# Sequence changes in a minibinder against a Stentor coeruleus FYVE-type domain-containing protein

The binder covers a surface of the FYVE-type domain-containing protein from Stentor coeruleus formed by a helix near the C-terminus, neighbouring strands and part of an earlier helix.

Target sequence: MGNKLRKEQSTSERIKLCPIKAQVFLKYGPKEYLSELISSNDWVEISLTIHQSKIFSENLDTISITKDLLVLSQDEKNFEVTLLSLSPESEIIYIIRCKSIWQFKDLVLAIFLSKRPSWIISPACQICFKSFSLITRDHHCRNCGKNICNRCSDFFKLEISGYLSKKRICSQCIDKVKSITILISEIQVYDLNSFSSHSLYYSNDHDSLLLTSLKHTV

Starting binder, 69 residues: SPFEEMKEELERVKAALRRVKDFEKRMEIIRAFLRKVEDFREKNGSEAPGQARYLFIELTIFLHELKNE

Folding the sequences together gives this model.
Amino acid sequence: MGNKLRKEQSTSERIKLCPIKAQVFLKYGPKEYLSELISSNDWVEISLTIHQSKIFSENLDTISITKDLLVLSQDEKNFEVTLLSLSPESEIIYIIRCKSIWQFKDLVLAIFLSKRPSWIISPACQICFKSFSLITRDHHCRNCGKNICNRCSDFFKLEISGYLSKKRICSQCIDKVKSITILISEIQVYDLNSFSSHSLYYSNDHDSLLLTSLKHTV
Amino acid sequence: SPFEEMKEELERVKAALRRVKDFEKRMEIIRAFLRKVEDFREKNGSEAPGQARYLFIELTIFLHELKNE
């Protein structure tokens, strides 16, 4: 049922992530003060841990890595990533400066892997409701995690999720994430220093990405 | 000032992106703006890199707002 062991793959993508621990520089503040925050030199050295789709630090409230944690920019030259945490109560910008290119790549990869959706298990396509069988094989949307058939999906480039290749996306997500999500994806990989697209996601979507990240963060 | 001119241009870009729904036209608008930001950064003093970063981040925030409308 399906083109591979769904349960094991979804579990493998999430459960086997070791905690990523790093000493980094941080500055943060309300979104309203973005300009002042960018220009400030108010960096504080902190210990970050990324584990179970959360960012922990001794002096910060825990940050959940959900769809509401936006990656606003990546500056590979300075090893900086800019995040926006959206909540009903507040909108906080976090600017994280890593100490090396490897720490930066590991951090960015961990954030994007943590944003990947959990795969939903269903006996039938969640869009057209046709039952899965040997003829109608099941697949998963990489944007929302729904269990879907081939006819209710297509392949779409989702660089936001840390994938370098086209991934299967359900027809509902294609309609929703259409031109705006592609535009955001093009912009997120834009190198601010060169104003050109770079492959900031040097990894691809196989298990070796998780092992590489674990090795670099020791 | 050149930076204030760029902020005014960003507001015009935001307005155009609200009116124009066609993907290819939206791509043209955004790429044209990013070329202007790059030109601004190369031609304007030591503060321009940070100001270009601000303009880029503000555009990104705006696109996320559009996505959720």
């Amino acid at each position: 049922m399906g083109n591979k062991l769904r349960k094991e793959q979804s579990t493998s993508e999430r459960i086997k992530l070791c905690p990523i621990k790093a000493q980094v520089f941080l500055k943060y503040g309300p979104k309203e003060y973005l300009s002042e925050l960018i220009s400030s030199n108010d960096w504080v050295e902190i210990s970050l841990t990324i584990h179970q789709s959360k960012i922990f630090s001794e002096n910060l409230d825990t940050i959940s890595i959900t769809k509401d944690l936006l990656v606003l920019s990546q500056d590979e030259k300075n090893f900086e990533v800019t995040l926006l945490s959206l909540s009903p109560e507040s909108e906080i910008i976090y600017i994280i400066r890593c100490k090396s290119i490897w720490q930066f790549k590991d951090l960015v990869l961990a954030i994007f892997l943590s944003k990947r959706p959990s795969w939903i298990i269903s006996p039938a396509c969640q869009i057209c409701f046709k039952s899965f069988s040997l003829i109608t094989r099941d697949h998963h949307c990489r944007n929302c995690g729904k269990n879907i058939c081939n006819r209710c999906s297509d392949f779409f480039k989702l660089e936001i999720s840390g994938y370098l290749s086209k991934k299967r996306i359900c027809s509902q997500c294609i309609d929703k994430v259409k031109s705006i999500t592609i535009l955001i994806s093009e912009i997120q990989v834009y190198d601010l220093n060169s104003f050109s697209s770079h492959s900031l996601y040097y990894s691809n979507d196989h298990d070796s990405l998780l092992l590489t990240s674990l090795k670099h963060t020791v | 000032s050149p930076f204030e001119e760029m902020k005014e241009e960003l507001e015009r870009v935001k307005a155009a992106l609200r009116r124009v729904k066609d993907f290819e036209k939206r791509m043209e608008i955004i790429r044209a703006f990013l070329r202007k930001v790059e030109d601004f950064r190369e031609k304007n003093g030591s503060e321009a890199p940070g100001q270009a970063r601000y303009l880029f981040i503000e555009l990104t925030i705006f696109l996320h707002e559009l996505k959720n409308e």

All structures and outcomes here are computed, with each change judged from a predicted interface and none measured. Each variant alters the parent, the best binder up to that point.

Variant 1. E38L in binder helix 2 and R53Y in helix 3 are together predicted to destabilize the complex greatly. Position 38 only grazes the target before and after. R53 rests against target I38, whereas the tyrosine merely brushes target F195 and H198, and the binder shifts. The two effects cannot be separated, and neither change is kept.

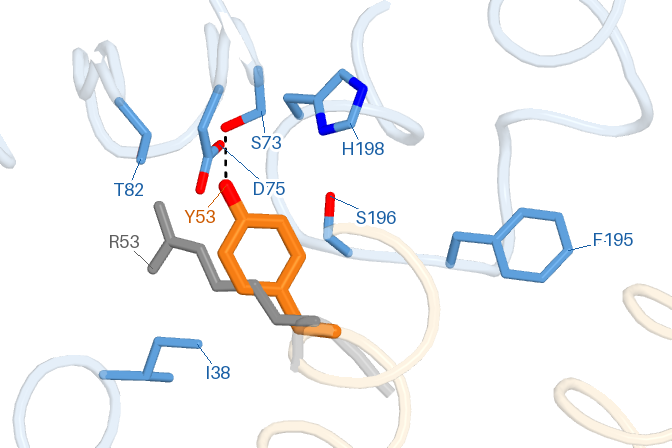
R53Y near target I38, T82, F195 and H198, with the old side chain in gray, the new one in orange and target residues in blue. Here and below, any dashes link polar atoms that lie close in one sampled model; some don't hold up in repeat predictions, and the text doesn't count them.

Variant 2. L63E, in helix 3, is predicted to diminish binding severely. The leucine lies against target L183, I184 and I187, and with glutamate the binder cannot be placed reliably. Burying a charge among these nonpolar residues is probably too costly, and L63 stays.

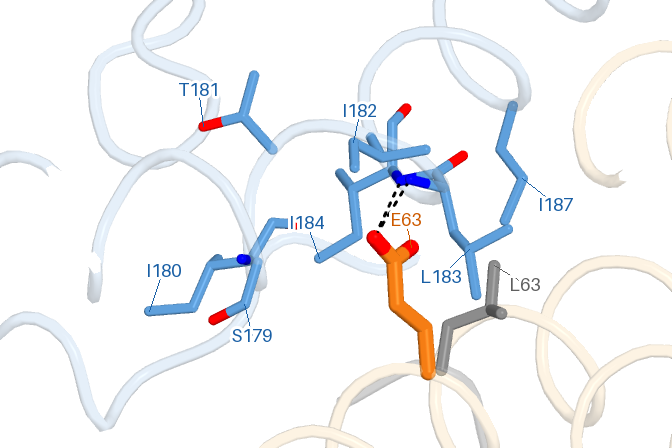
L63E beside target L183, I184 and I187.

Variant 3. F56R, also in helix 3, is predicted to boost binding strongly. Phenylalanine contacts target S73 and I187, while arginine keeps only I187. Elsewhere, binder H64 gains a hydrogen bond to the backbone of target V71, and the backbones of binder K67 and E69 bond to target K176, although binder E58 and L66 lose packing. Arginine's long stem can cover nonpolar surface while its charge stays exposed, which may let the helix settle more favorably. This variant becomes the parent.

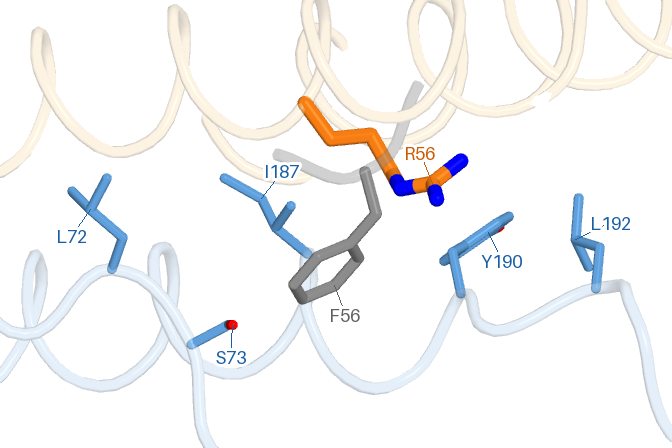
F56R with target S73, I187 and Y190.

Variant 4. A large destabilization is predicted for R31Q, in helix 2. Arginine forms a salt bridge with target E186; glutamine still touches that residue but offers a neutral hydrogen bond. Binder R53 also leaves target I38, and binder H64 loses its bond to target V71. The charge pair appears important, and R31 is retained.

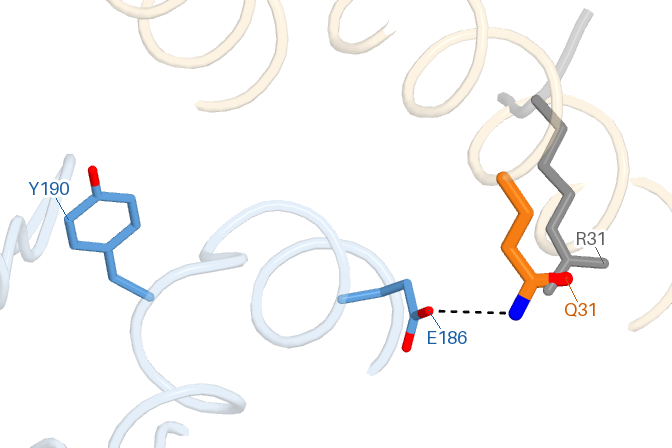
R31Q next to target E186 and Y190.

Variant 5. T60F, in helix 3, is predicted to diminish binding sharply. Threonine touches target L72 alone, whereas the ring also reaches target L70, V71, I184, I187 and Q188. Meanwhile binder R56 loses target I187, and binder H64 loses target I184 and its bond to V71. The bulky ring may displace its neighbours, so T60 stays.

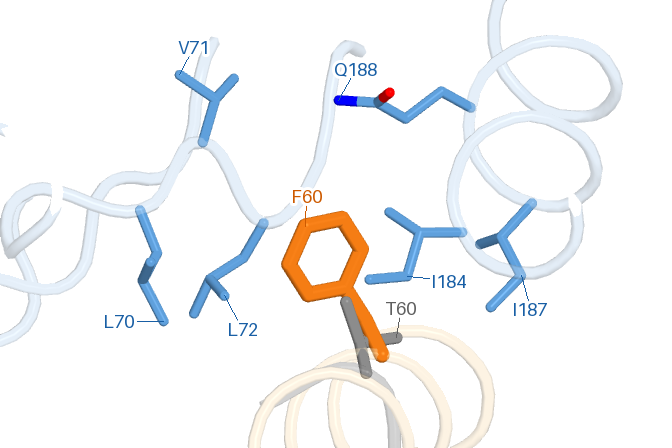
T60F among target L70, V71, L72, I184, I187 and Q188.

Variant 6. The helix 3 pair E58M and K67L is predicted to stabilize the complex. Position 58 trades a salt bridge with target K31 for packing against target L34. Leucine at 67 preserves the backbone hydrogen bond to target K176 and the contacts with V177 and I180, and now also lies against K176. Both changes plausibly improve nonpolar coverage, though neither can be credited alone. Both pass into the new parent.

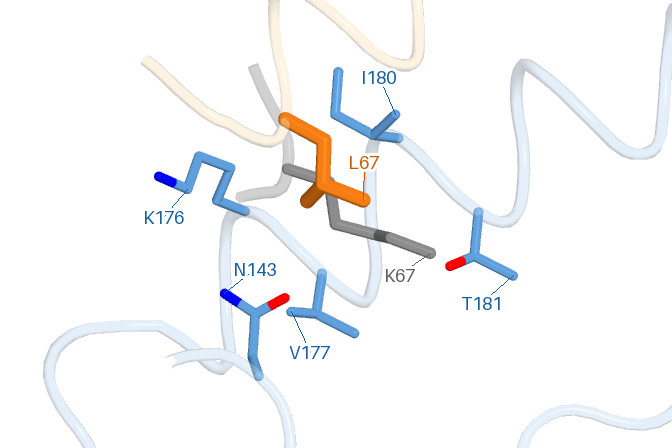
K67L beside target K176, V177 and I180.

Variant 7. Combining L34I in helix 2 with E69D at the C-terminus is predicted to diminish binding. Binder L34 spans target E186, I187 and Y190, but isoleucine reaches only I187. D69 has no stable contact, and the backbone bonds from binder positions 67 and 69 to target K176 disappear. Losses at either site could outweigh the contacts gained elsewhere. The parent is unchanged.

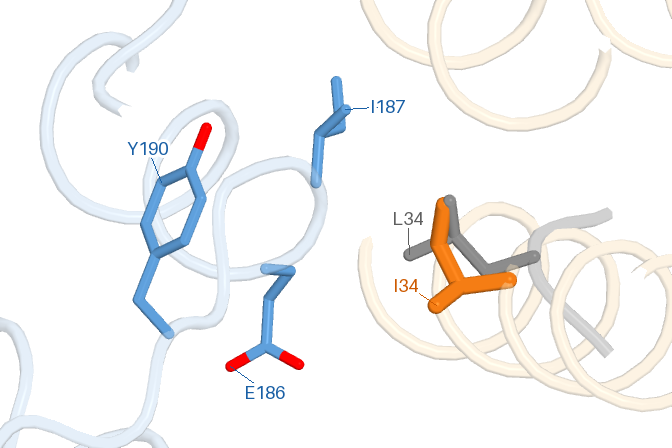
L34I with target E186, I187 and Y190.

Variant 8. L67E is predicted to destabilize the complex substantially. Glutamate keeps target I180 but gives up V177 and K176, and binder E69 also loses its bond to K176. Despite the nearby target lysine, this site seems to favor a hydrocarbon surface, which leucine and the original lysine's stem both supply. L67 remains.

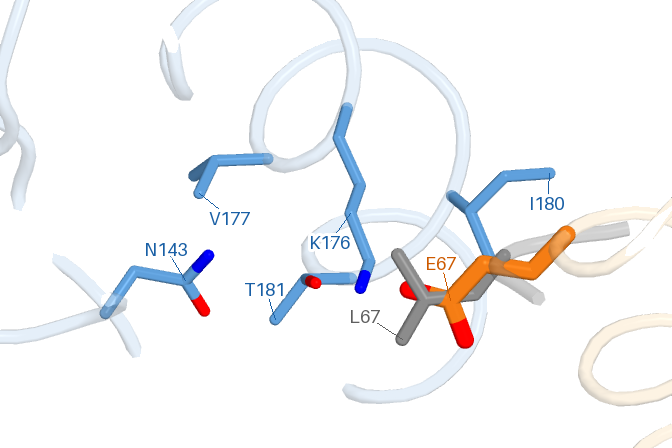
L67E near target K176, V177 and I180.

Variant 9. With M27I in helix 2, predicted binding diminishes. Both side chains contact target L183 and E186, and the only loss is between binder L34 and target E186. The contacts explain little here, although flexible methionine may fit better than branched isoleucine. M27 is kept.

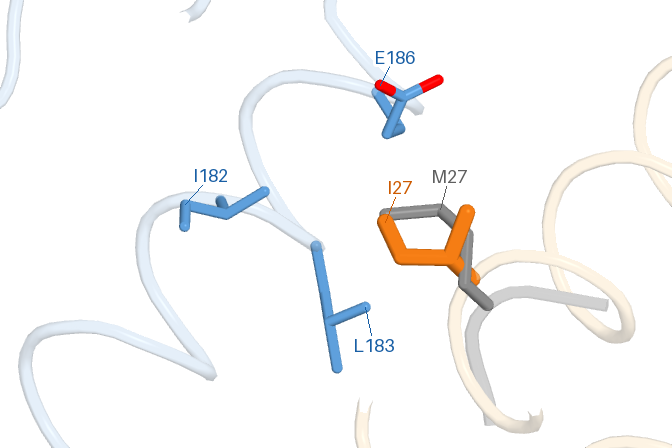
M27I alongside target I182, L183 and E186.

Variant 10. R31F with L66V is predicted to diminish binding greatly. Phenylalanine touches target E186 without the salt bridge, and binder M27 and L34 lose that residue too. Position 66, late in helix 3, remains marginal. The lost charge is a likely cause, in line with R31Q, but this pair does not isolate it. Both changes are dropped.

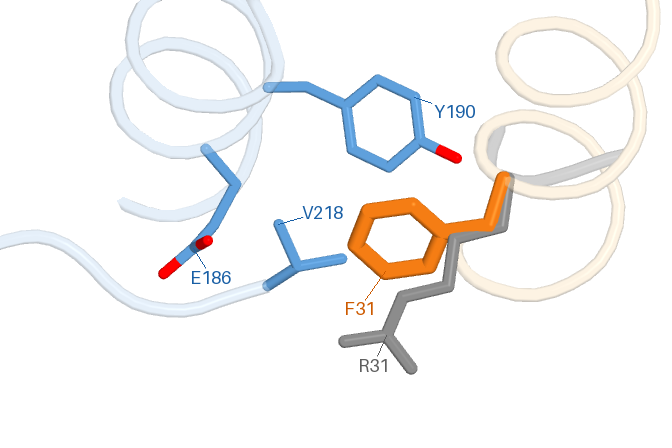
R31F near target E186 and Y190.

Variant 11. H64A, in helix 3, is predicted to destabilize the complex markedly. Histidine bridges target L70 on a strand and I184 on a helix, while alanine scarcely reaches either. Binder I61 also loses target L84. The small side chain probably leaves a gap, and H64 stays.

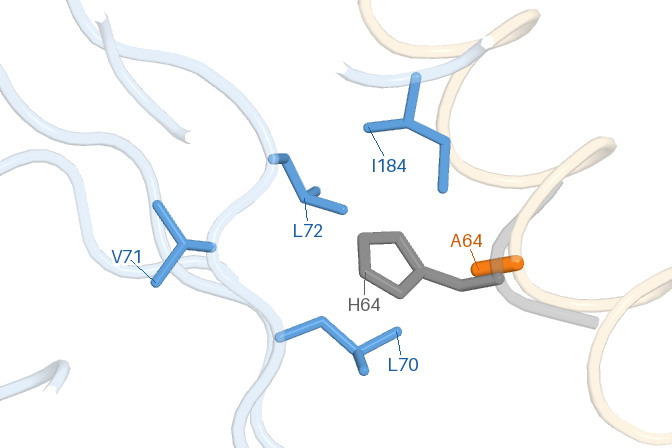
H64A with target L70, V71, L72 and I184.

Variant 12. Predicted binding diminishes steeply when L34E is paired with L66F. Glutamate retains target I187 and Y190 but loses E186, whose like charge may repel it. F66 finds no lasting contact, and binder L67 detaches from target K176. Binder E65 gains a salt bridge with target K31 but approaches the like-charged target E91. Either change may be responsible, and neither is kept.

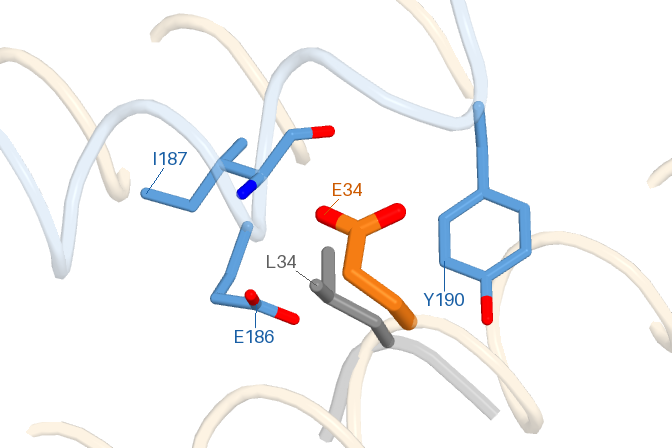
L34E beside target E186, I187 and Y190.

Variant 13. R35E, in helix 2, is predicted to leave binding essentially unchanged. Either residue only skims target Y190, and binder R56 adds packing against target D191. The position seems peripheral enough to tolerate charge reversal. The parent keeps R35.

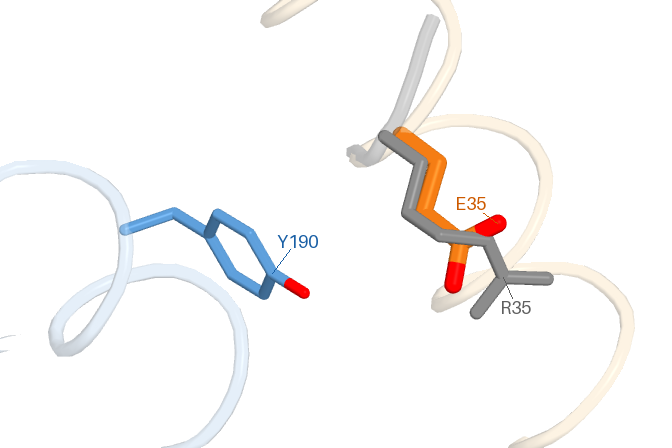
R35E next to target Y190.

Variant 14. I30S, in helix 2, is predicted to destabilize the complex strongly. Serine still touches target L183, but binder F23 and R26 no longer do, and binder M27 exchanges target E186 for I182. Isoleucine's nonpolar bulk may organize the cluster around target L183, and it is retained.

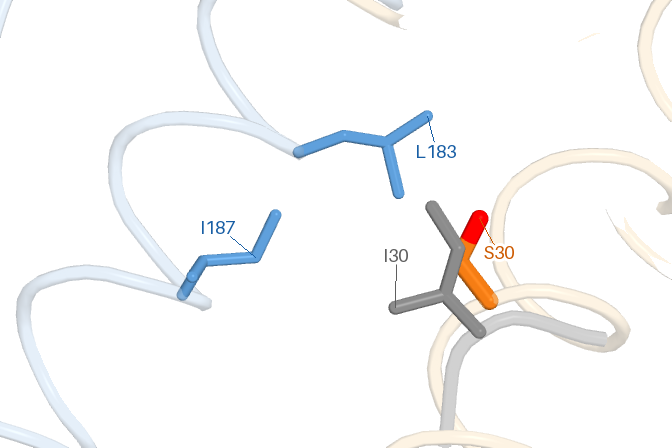
I30S with target L183 and I187.

Variant 15. For R56E, the prediction is greatly diminished binding. In the current parent, R56 lies against target I187 and Y190 and forms a salt bridge with D191. Glutamate keeps only I187, and its charge is probably unwelcome near D191. R56 stays.

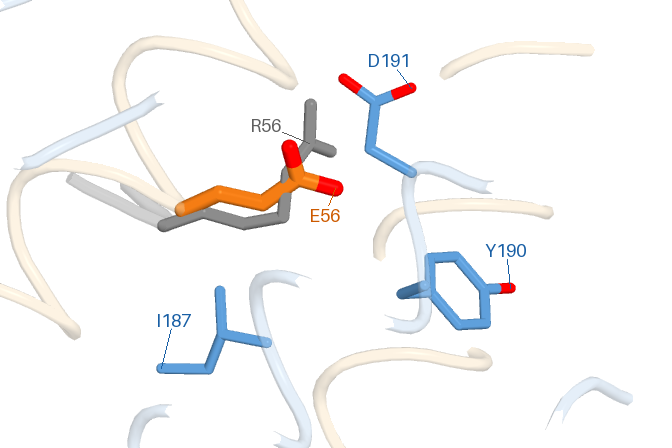
R56E near target I187, Y190 and D191.

Variant 16. L63F is predicted to destabilize the complex considerably. Leucine contacts target L183 and I184, whereas the ring leaves I184 and meets S179, I180 and L183. Taken with L63E, this suggests that shape matters here as well as nonpolar character. The change is discarded.

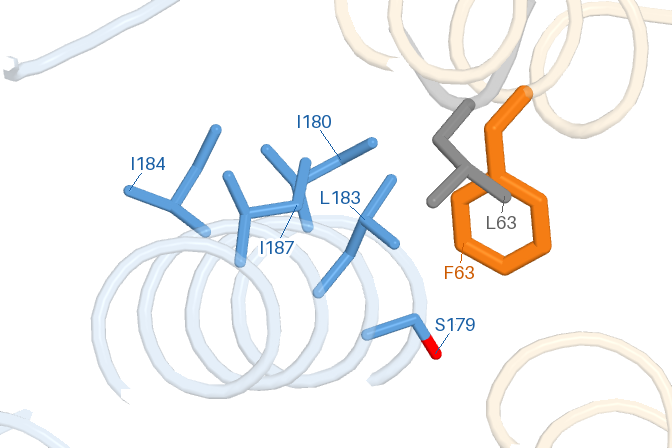
L63F among target S179, I180, L183 and I184.

Variant 17. Together, F23W in helix 2 and L66Y are predicted to diminish binding by a wide margin. F23 covers target S179, I182 and L183, but tryptophan holds only I182. Y66 hardly reaches the target, while binder L67 loses target V177 and binder E69 its bond to target K176. Either larger ring may disturb this end of the interface, and the parent stands.

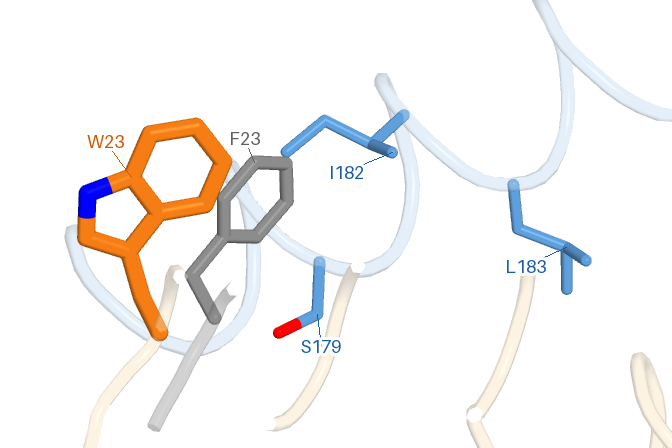
F23W beside target S179, I182 and L183.

The best design overall is variant 6, carrying F56R, E58M and K67L. Its interface is modelled with confidence, and it is predicted to bind far better than the starting binder.

Final sequence: SPFEEMKEELERVKAALRRVKDFEKRMEIIRAFLRKVEDFREKNGSEAPGQARYLRIMLTIFLHELLNE

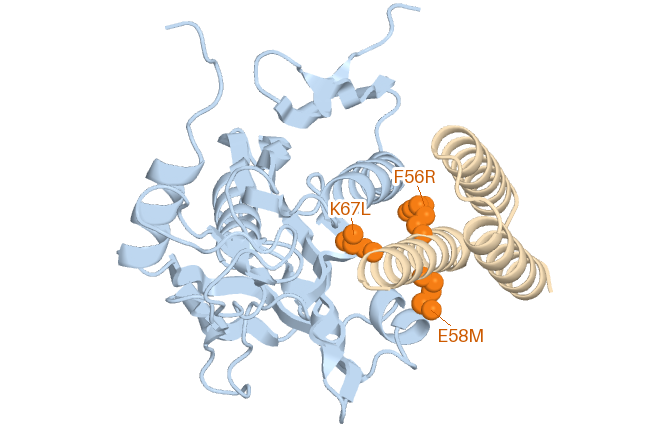
The whole final complex, with the target in pale blue, the binder in pale orange and side chains that differ from the start as orange spheres.

Against this target, the predictions favor closely fitted nonpolar side chains along the helix bearing target I180, L183, I184 and I187. Binder F23, M27, I30 and L34 supply them from helix 2, and L63 and L67 from helix 3. Toward the target strands, the preferred binder residues are a compact T60 and an H64 large enough to span strand and helix. Binder I57 and I61 also cover the strands, though neither is varied, and binder M58 rests on target L34.

Beside this core, the predictions favor arginines at binder positions 31 and 56, paired with target E186 and D191, and a binder C-terminus whose backbone bonds to target K176. They disfavor replacing those arginines, placing glutamate at binder position 63 or 67, putting phenylalanine at 60 or 63, and shrinking 30 or 64.